# Reading the interface of a minibinder for pyridoxamine 5'-phosphate oxidase

The target, pyridoxamine 5'-phosphate oxidase from Micrococcales: MSTAGMIEISEDECLKLLRAFEFGRIAFRIADALEVFPVNYHADGRHITFRTAPGTKLAGVLLADDVVFEIDHIGEREAWSVVAHGRARRLESSSELEQAEQLPIRPLVPSVKREFVRIELSRVSGRRFHRGPQPDPAAEPLVDSTD

The starting design, a minibinder of 63 residues: SVRAALREVRRRLERVMGAYGEPRLAAEMLKLFQRLGREGVSADFLLRALEWFLDWYERRKAQ

A model of the two together, with the target as the first chain:
Amino acid sequence: MSTAGMIEISEDECLKLLRAFEFGRIAFRIADALEVFPVNYHADGRHITFRTAPGTKLAGVLLADDVVFEIDHIGEREAWSVVAHGRARRLESSSELEQAEQLPIRPLVPSVKREFVRIELSRVSGRRFHRGPQPDPAAEPLVDSTD
Amino acid sequence: SVRAALREVRRRLERVMGAYGEPRLAAEMLKLFQRLGREGVSADFLLRALEWFLDWYERRKAQ
Repeated sequence: MSTAGMIEISEDECLKLLRAFEFGRIAFRIADALEVFPVNYHADGRHITFRTAPGTKLAGVLLADDVVFEIDHIGEREAWSVVAHGRARRLESSSELEQAEQLPIRPLVPSVKREFVRIELSRVSGRRFHRGPQPDPAAEPLVDSTD
Repeated sequence: SVRAALREVRRRLERVMGAYGEPRLAAEMLKLFQRLGREGVSADFLLRALEWFLDWYERRKAQ
């Protein structure tokens, strides 16, 4: 599963990475704009659960046809990223809310976040990169298109 | 009711976004609100979501 210095991460490994981390980014389109914001989250199976305050971010993520969720890591010898797509919904039933209250989701800042949102993941992909010394741009050929 | 809320959503989206020359975008947003209503949110939540969206939209247009 390696191509040109990049290794694709299997879906199962991507799901394991999602479960192993607790901080990510949500992106979505609302009207003619793109929005992105960070969240602390919990992943289980094929869904991501996070908390948010009532307001524009909640409305936007729920209205979006496609929500993109991303996590990444940059280390000394490797970097990787996982990108997932899905649909978001607000948790409303008392049983879902009671279960969600027990999840280890920690706020990024001290704030009251009373709403739970769950993303049902439809596509999950990831890539791992081998890190080494960066190529010297000055060492590349000056002209490669002679024809 | 959800149907009554969606009629108000349609009216407000067409009025506000139409005033900014974006009737096609208003129609696209209406479809998204209709889907949200089908997913079982309350009529009250639909109207709150509308207010939050239009507040964001108008602030963005004022920039």

The site on the target runs from Pro54 and Gly55 through a largely nonpolar helix bearing Thr56, Leu58, Ala59, Leu62, Leu63 and Ala64. Beside it lie Ile30, Ala31, Asp32, Ala33 and Glu35, along with the charged Asp65, Arg87 and Arg90. The binder meets this surface with its second and third helices, and all edits are to the binder. Every structure and binding outcome here is a computer prediction, not a measurement.

## The second helix and its surroundings

Q: What happens when the starting design takes E22W, F33I and R35P?

A: These edits are predicted to diminish binding sharply, and no reliable bound structure emerges. In the starting design, binder Phe33 rests on target Leu63, while binder Arg35 forms a salt bridge with target Asp65 and hydrogen bonds to the backbone of target Leu63 and Ala64. Proline cannot make those bonds and tends to break helices, so it is a likely culprit, though not tested alone.

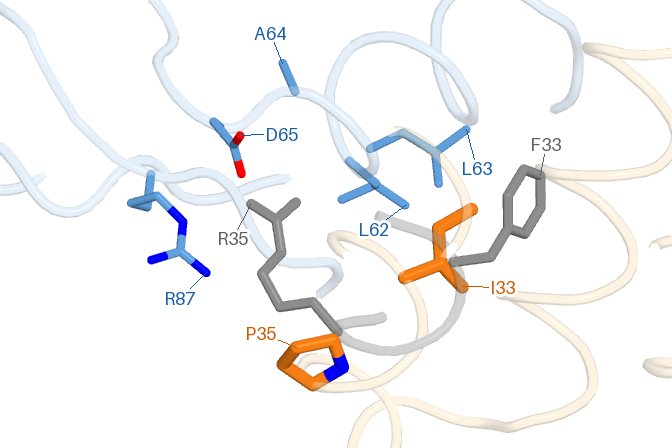
R35P and F33I are overlaid on the earlier pose near target Leu63 and Asp65, with old side chains gray, new ones orange and target residues blue. Only one of the repeated predictions is pictured each time, with dashes for its possible hydrogen bonds; a bond that most other predictions lack is treated as absent in the text.

Q: How does the starting design fare with L32Y, R35P and W56A?

A: This set is also predicted to diminish binding greatly, leaving the binder's placement uncertain. Besides introducing proline, it enlarges binder Leu32, which sits against target Leu63. It also removes the broad ring of binder Trp56, which covers target Ile30, Ala31, Ala33 and Thr56. Any of these could contribute.

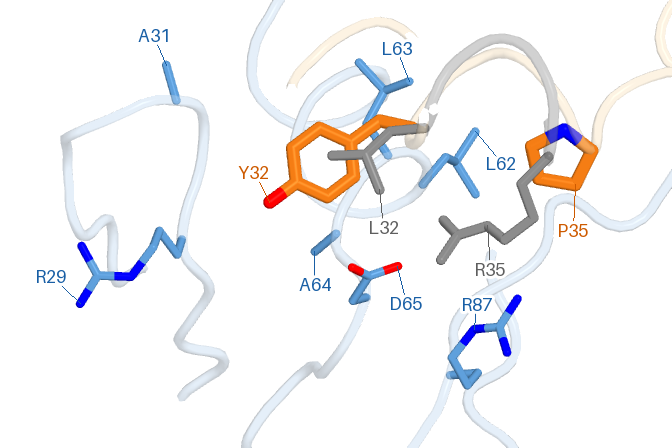
L32Y and R35P appear on the earlier pose beside target Leu63, Ala64 and Asp65.

Q: What do V41K and W56R do?

A: They are predicted to diminish binding severely, so the starting design stays. No dependable complex is modelled. Binder Val41, in a loop, only grazes target Glu92, which points suspicion at W56R: it puts a charge where an aromatic ring lay on a mostly nonpolar patch.

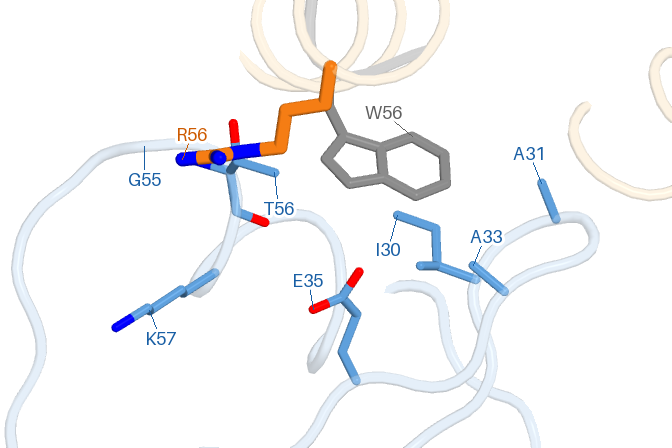
W56R is laid onto the earlier pose among target Ile30, Ala31, Ala33 and Thr56.

Q: Suppose the second helix takes L25Q and L32S. What follows?

A: The pair is predicted to boost binding, and this becomes the best design so far. Binder Leu25 lay against target Ala31 and Asp32, whereas glutamine hydrogen bonds to that aspartate. Binder Ser32 still touches target Leu63 and adds a hydrogen bond to its backbone. Binder Met29 and Phe53 now reach that leucine too, and binder Leu36 reaches target Leu62. The small serine may let the helices settle closer, but the edits share the credit.

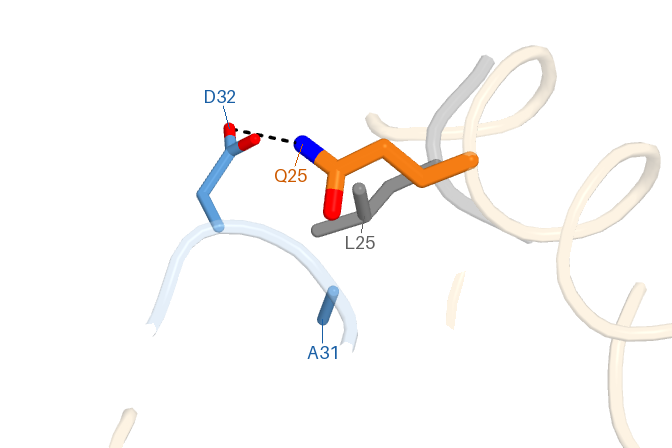
L25Q is shown beside target Ala31 and Asp32.

Q: With those edits carried forward, what comes of L30F and S32K?

A: Predicted binding is essentially unchanged, and neither edit is kept. Binder position 30 makes no lasting target contact with either side chain. Binder Lys32 loses serine's backbone hydrogen bond but stays against target Leu63 and forms a salt bridge with target Asp65, so one polar interaction may stand in for another.

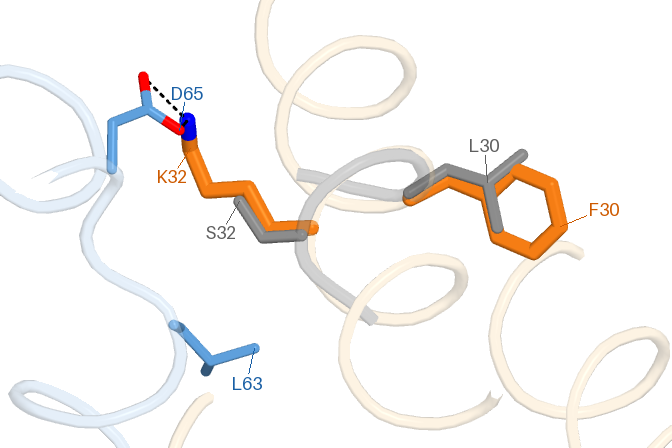
S32K and L30F are shown with target Leu63 and Asp65.

Q: What about E39R and V41S, at the end of the second helix and in the following loop?

A: Together they are predicted to boost binding, and both join the best design so far. Binder Glu39 by now only brushes target Arg87, Ala88 and Arg89, and its replacement brushes just the alanine. Binder position 41 skims target Glu92 either way. Binder Arg35 gains packing against target Asp65 but loses hydrogen bonds to the backbone of target Leu62 and Ala64. These contacts do not clearly explain the gain.

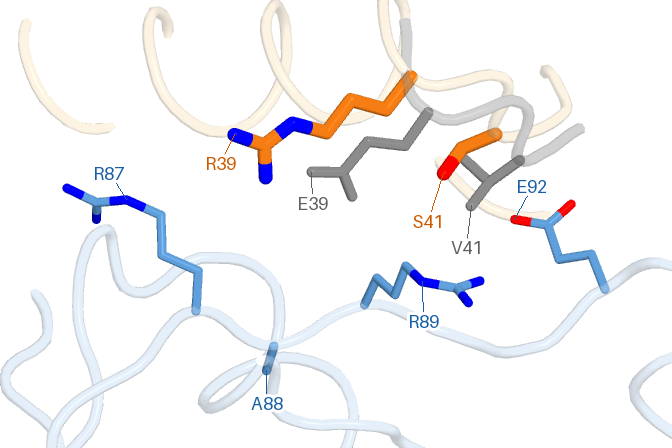
E39R and V41S are drawn near target Arg87, Ala88, Arg89 and Glu92.

Q: How does this design respond to R35E and L36I?

A: The edits are predicted to diminish binding strongly and are dropped. Binder Ile36 keeps leucine's contacts with target Leu62 and Leu63. The glutamate at binder position 35 pairs with target Arg87, but arginine's salt bridge to target Asp65 and hydrogen bond to the target Leu63 backbone are gone. The new ion pair seems a poor substitute, although the branched isoleucine may also suit the helix less well.

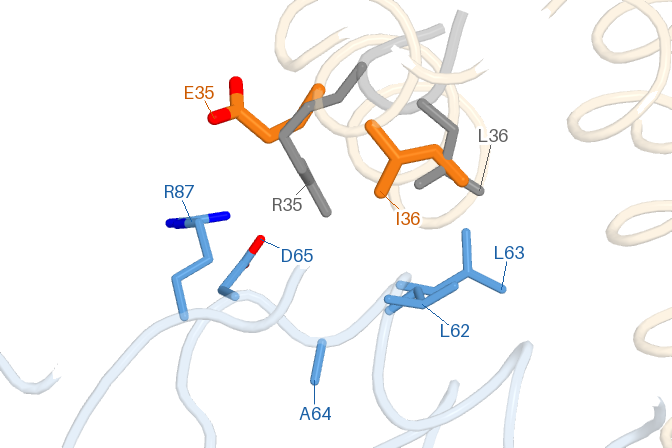
R35E and L36I face target Leu62, Leu63, Asp65 and Arg87.

## The aromatic face of the third helix and its neighbours

Q: What is the effect of S32M, G40H and W56F?

A: This combination is predicted to diminish binding and is set aside. Binder Met32 touches target Leu63 without serine's hydrogen bond, and binder position 40 remains marginal. Binder Phe56 keeps target Ile30, Ala33 and Glu35 within reach, but loses target Ala31 and Thr56. It also lacks the ring NH that bonded to that glutamate. New backbone hydrogen bonds from binder Arg39 and Trp52 apparently do not compensate.

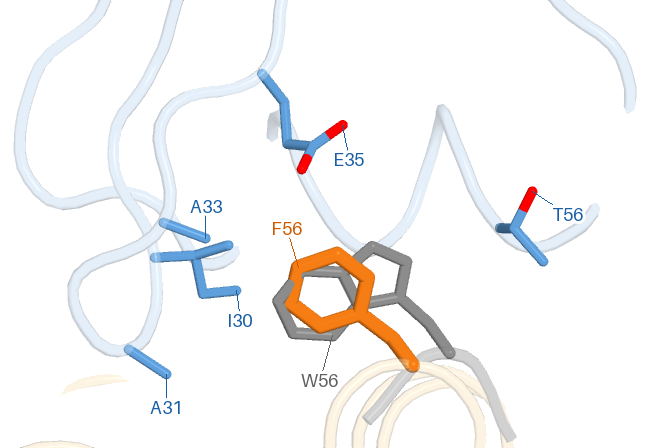
W56F sits among target Ile30, Ala31, Ala33, Glu35 and Thr56.

Q: Where do Y20F and W52M lead?

A: They are predicted to diminish binding by a wide margin. Binder position 20, in the first helix, has no persistent target contact. Binder Trp52 lies across target Pro54, Gly55, Thr56 and Ala59; methionine loses the threonine, and binder Leu36 slips off target Leu63. Glycine leaves the target backbone exposed, and a flat ring probably covers it better than a flexible chain does.

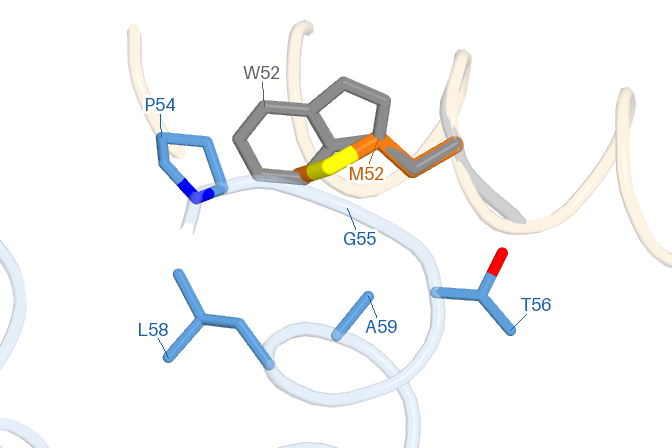
W52M is shown against target Pro54, Gly55, Thr56 and Ala59.

Q: And if the edits are L36Q and W52F?

A: These too are predicted to diminish binding heavily. Of tryptophan's partners, binder Phe52 retains only target Gly55, suggesting that ring size matters as well as aromatic character. Binder Gln36 gains a hydrogen bond to the target Leu62 backbone but gives up target Leu63, as does binder Phe53. Packing thins in both regions, so neither edit takes sole blame.

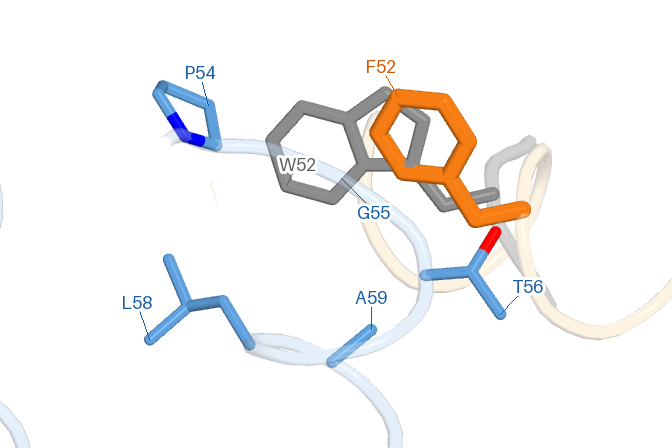
W52F appears beside target Pro54, Gly55, Thr56 and Ala59.

Q: What do S32W and R35F bring to the neighbouring second helix?

A: They are predicted to diminish binding drastically, with no trustworthy placement of the binder. Binder Ser32 and Arg35 both hydrogen bond to the target Leu63 backbone, and the arginine also pairs with target Asp65. Bulky rings probably disrupt this polar arrangement and may crowd it.

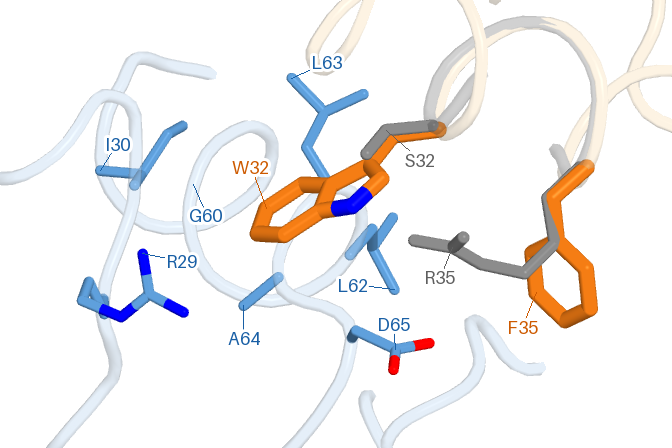
S32W and R35F are superimposed on the earlier pose near target Leu63, Ala64 and Asp65.

Q: How do F33D and F53H play out?

A: The pair is predicted to diminish binding steeply, and the bound arrangement is unresolved. Both binder phenylalanines contact target Leu63, and the one at position 53 also meets target Ile30 and Ala31. Burying a charged aspartate or a polar histidine there would likely mean shedding water without finding a good partner.

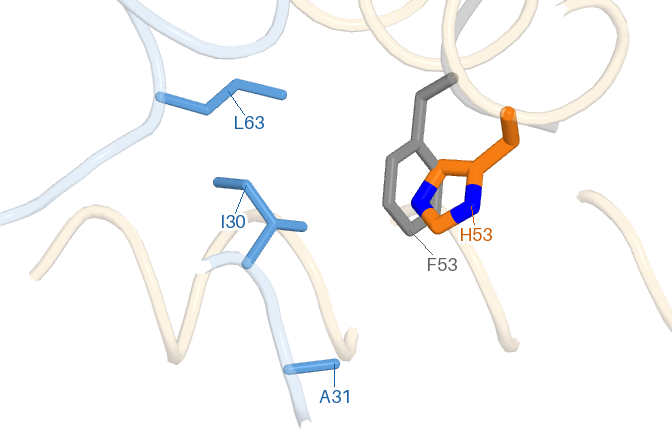
F53H is drawn with target Ile30, Ala31 and Leu63.

Q: What results from R24E, A49L and W52M?

A: This set is predicted to diminish binding, so the best design so far stands. Binder position 24 holds no steady contact with the target. Binder Leu49 rests on target Ala59, which alanine hardly reached, while binder Met52 loses target Pro54 and Thr56. Elsewhere, binder Glu28 pairs with target Arg29 but nears the like charge of target Asp65. The setback is smaller than with Y20F and W52M, perhaps because the leucine restores some packing.

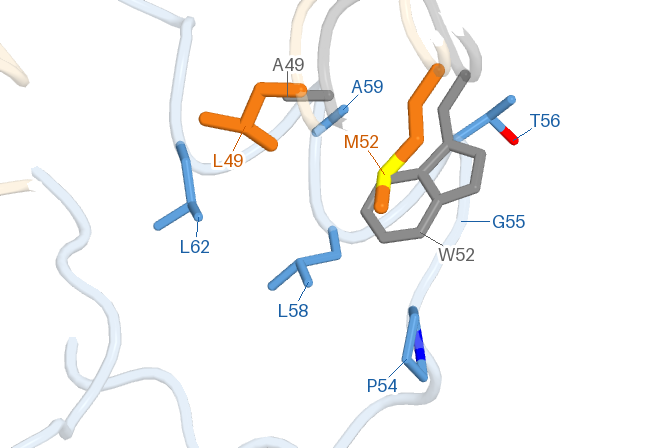
W52M and A49L lie along target Pro54, Gly55, Thr56 and Ala59.

Q: What happens with S32M and A49V?

A: The edits are predicted to diminish binding and are not kept. Binder Val49 adds contact with target Ala59 and Leu63, while binder Met32 again lacks the hydrogen bond to that leucine's backbone. Both designs containing S32M lose ground, which hints that a polar contact matters here, though the valine could also be responsible.

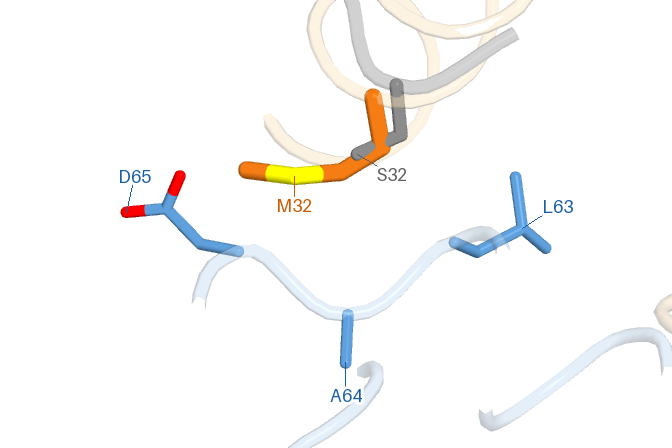
S32M is shown next to target Leu63, Ala64 and Asp65.

Q: How does the design do with R35Y and W52Q?

A: These edits are predicted to diminish binding greatly, and no credible complex results. Tyrosine cannot reproduce the salt bridge from binder Arg35 to target Asp65. Glutamine offers much less nonpolar surface than binder Trp52 to the target stretch from Pro54 to Ala59. Both helices probably lose a foothold.

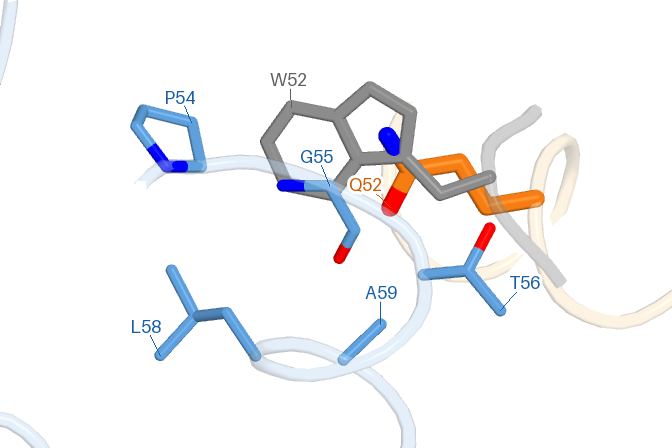
W52Q is pictured with target Pro54, Gly55, Thr56 and Ala59.

Q: What if both interface tryptophans change, through W52L and W56K?

A: Doing so is predicted to diminish binding severely, leaving the new contacts unknown. Leucine is nonpolar but smaller than the ring covering target Gly55. Lysine could in principle pair with target Glu35, but seems ill suited to replace the packing on target Ile30, Ala31 and Ala33.

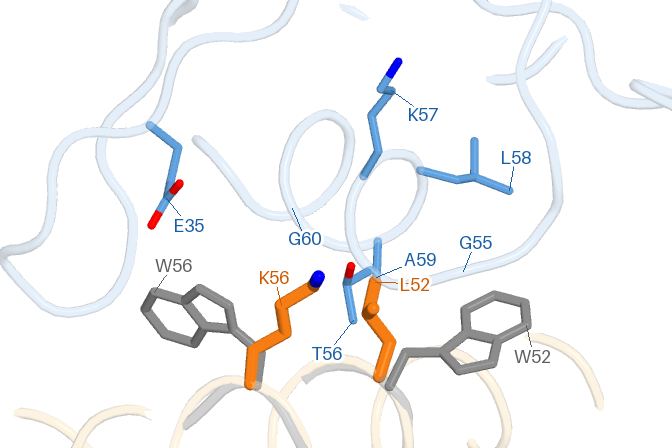
W56K and W52L are placed on the earlier pose near target Glu35, Gly55, Thr56 and Ala59.

## The edge by target Asp32 and the patch around target Ala59

Q: What do Q25E, A27R and W52M do together?

A: They are predicted to diminish binding sharply, and none is carried forward. Binder Glu25 loses glutamine's hydrogen bond to target Asp32, plausibly through charge repulsion, although binder Arg60 now pairs with that aspartate. Binder position 27 has no stable target contact before or after. Binder Met52 holds only target Gly55, so lost packing may matter as much as charge.

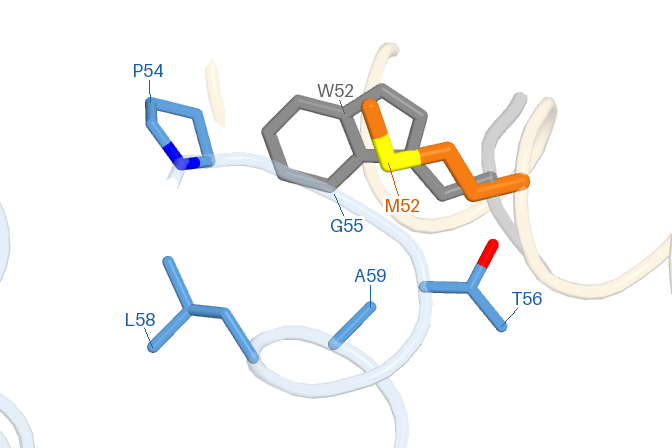
W52M is seen alongside target Pro54, Gly55, Thr56 and Ala59.

Q: What comes of Q25L, S41V and A49L?

A: This combination is predicted to boost binding and becomes the best design so far. Binder Leu25 gives up the hydrogen bond and lies against target Ala31 and Asp32, and binder Met29 also gains that alanine. Binder Leu49 reaches target Ala59, this time with binder Trp52 intact. Binder Val41 has no lasting target contact, and binder Phe45 loses target Leu58. Added nonpolar packing is a reasonable explanation, though no edit is isolated.

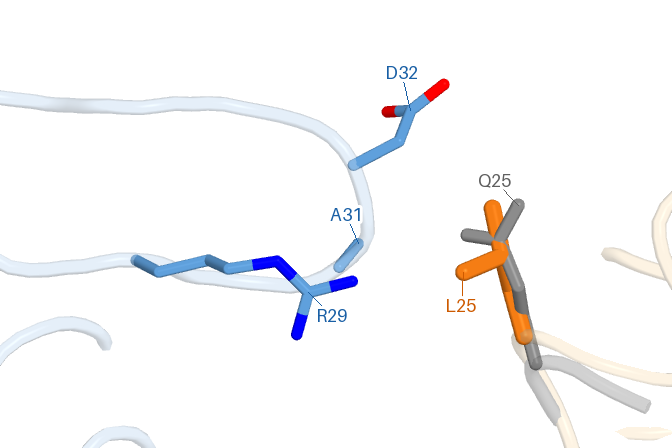
Q25L is shown near target Arg29, Ala31 and Asp32.

## The whole interface

That last design is the best overall: SVRAALREVRRRLERVMGAYGEPRLAAEMLKSFQRLGRRGVSADFLLRLLEWFLDWYERRKAQ

It differs from the start by L32S, E39R and A49L, since positions 25 and 41 return to their starting residues. Together these edits are predicted to boost binding greatly, and the interface is modelled with confidence.

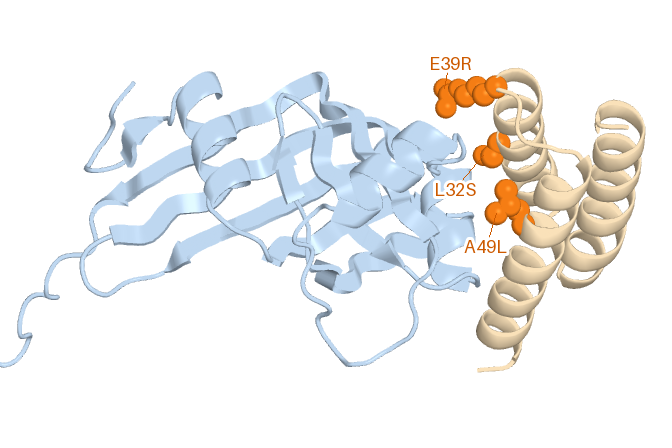
The final complex shows the target in pale blue and the binder in pale orange, with side chains that differ from the start as orange spheres.

The predictions favor large aromatic side chains on the binder's third helix: Trp52 over target Pro54, Gly55, Thr56 and Ala59, and Trp56 and Phe53 against target Ile30 and Ala31. They also favor nonpolar cover around these, with binder Met29, Phe33 and Leu36 on target Leu63, and binder Phe45 on target Leu62. Leucines at binder positions 25 and 49 extend that cover to target Ala31 and Ala59.

On the second helix, the predictions favor specific polar contacts. Binder Arg35 links the target Leu63 backbone to target Asp65. Binder position 32 does best with a side chain that finds a polar partner, as serine does and lysine appears to. Binder Arg39 also pairs with target Asp65 in the final complex, despite lying near target Arg87.

The designs that the predictions disfavor replace either interface tryptophan, swap binder Arg35 for proline, an acid or a ring, or put polar groups at binder positions 33, 36 or 53. Because the edits always come in combinations, the firmest guidance is the pattern that recurs: keep binder Arg35, Trp52 and Trp56.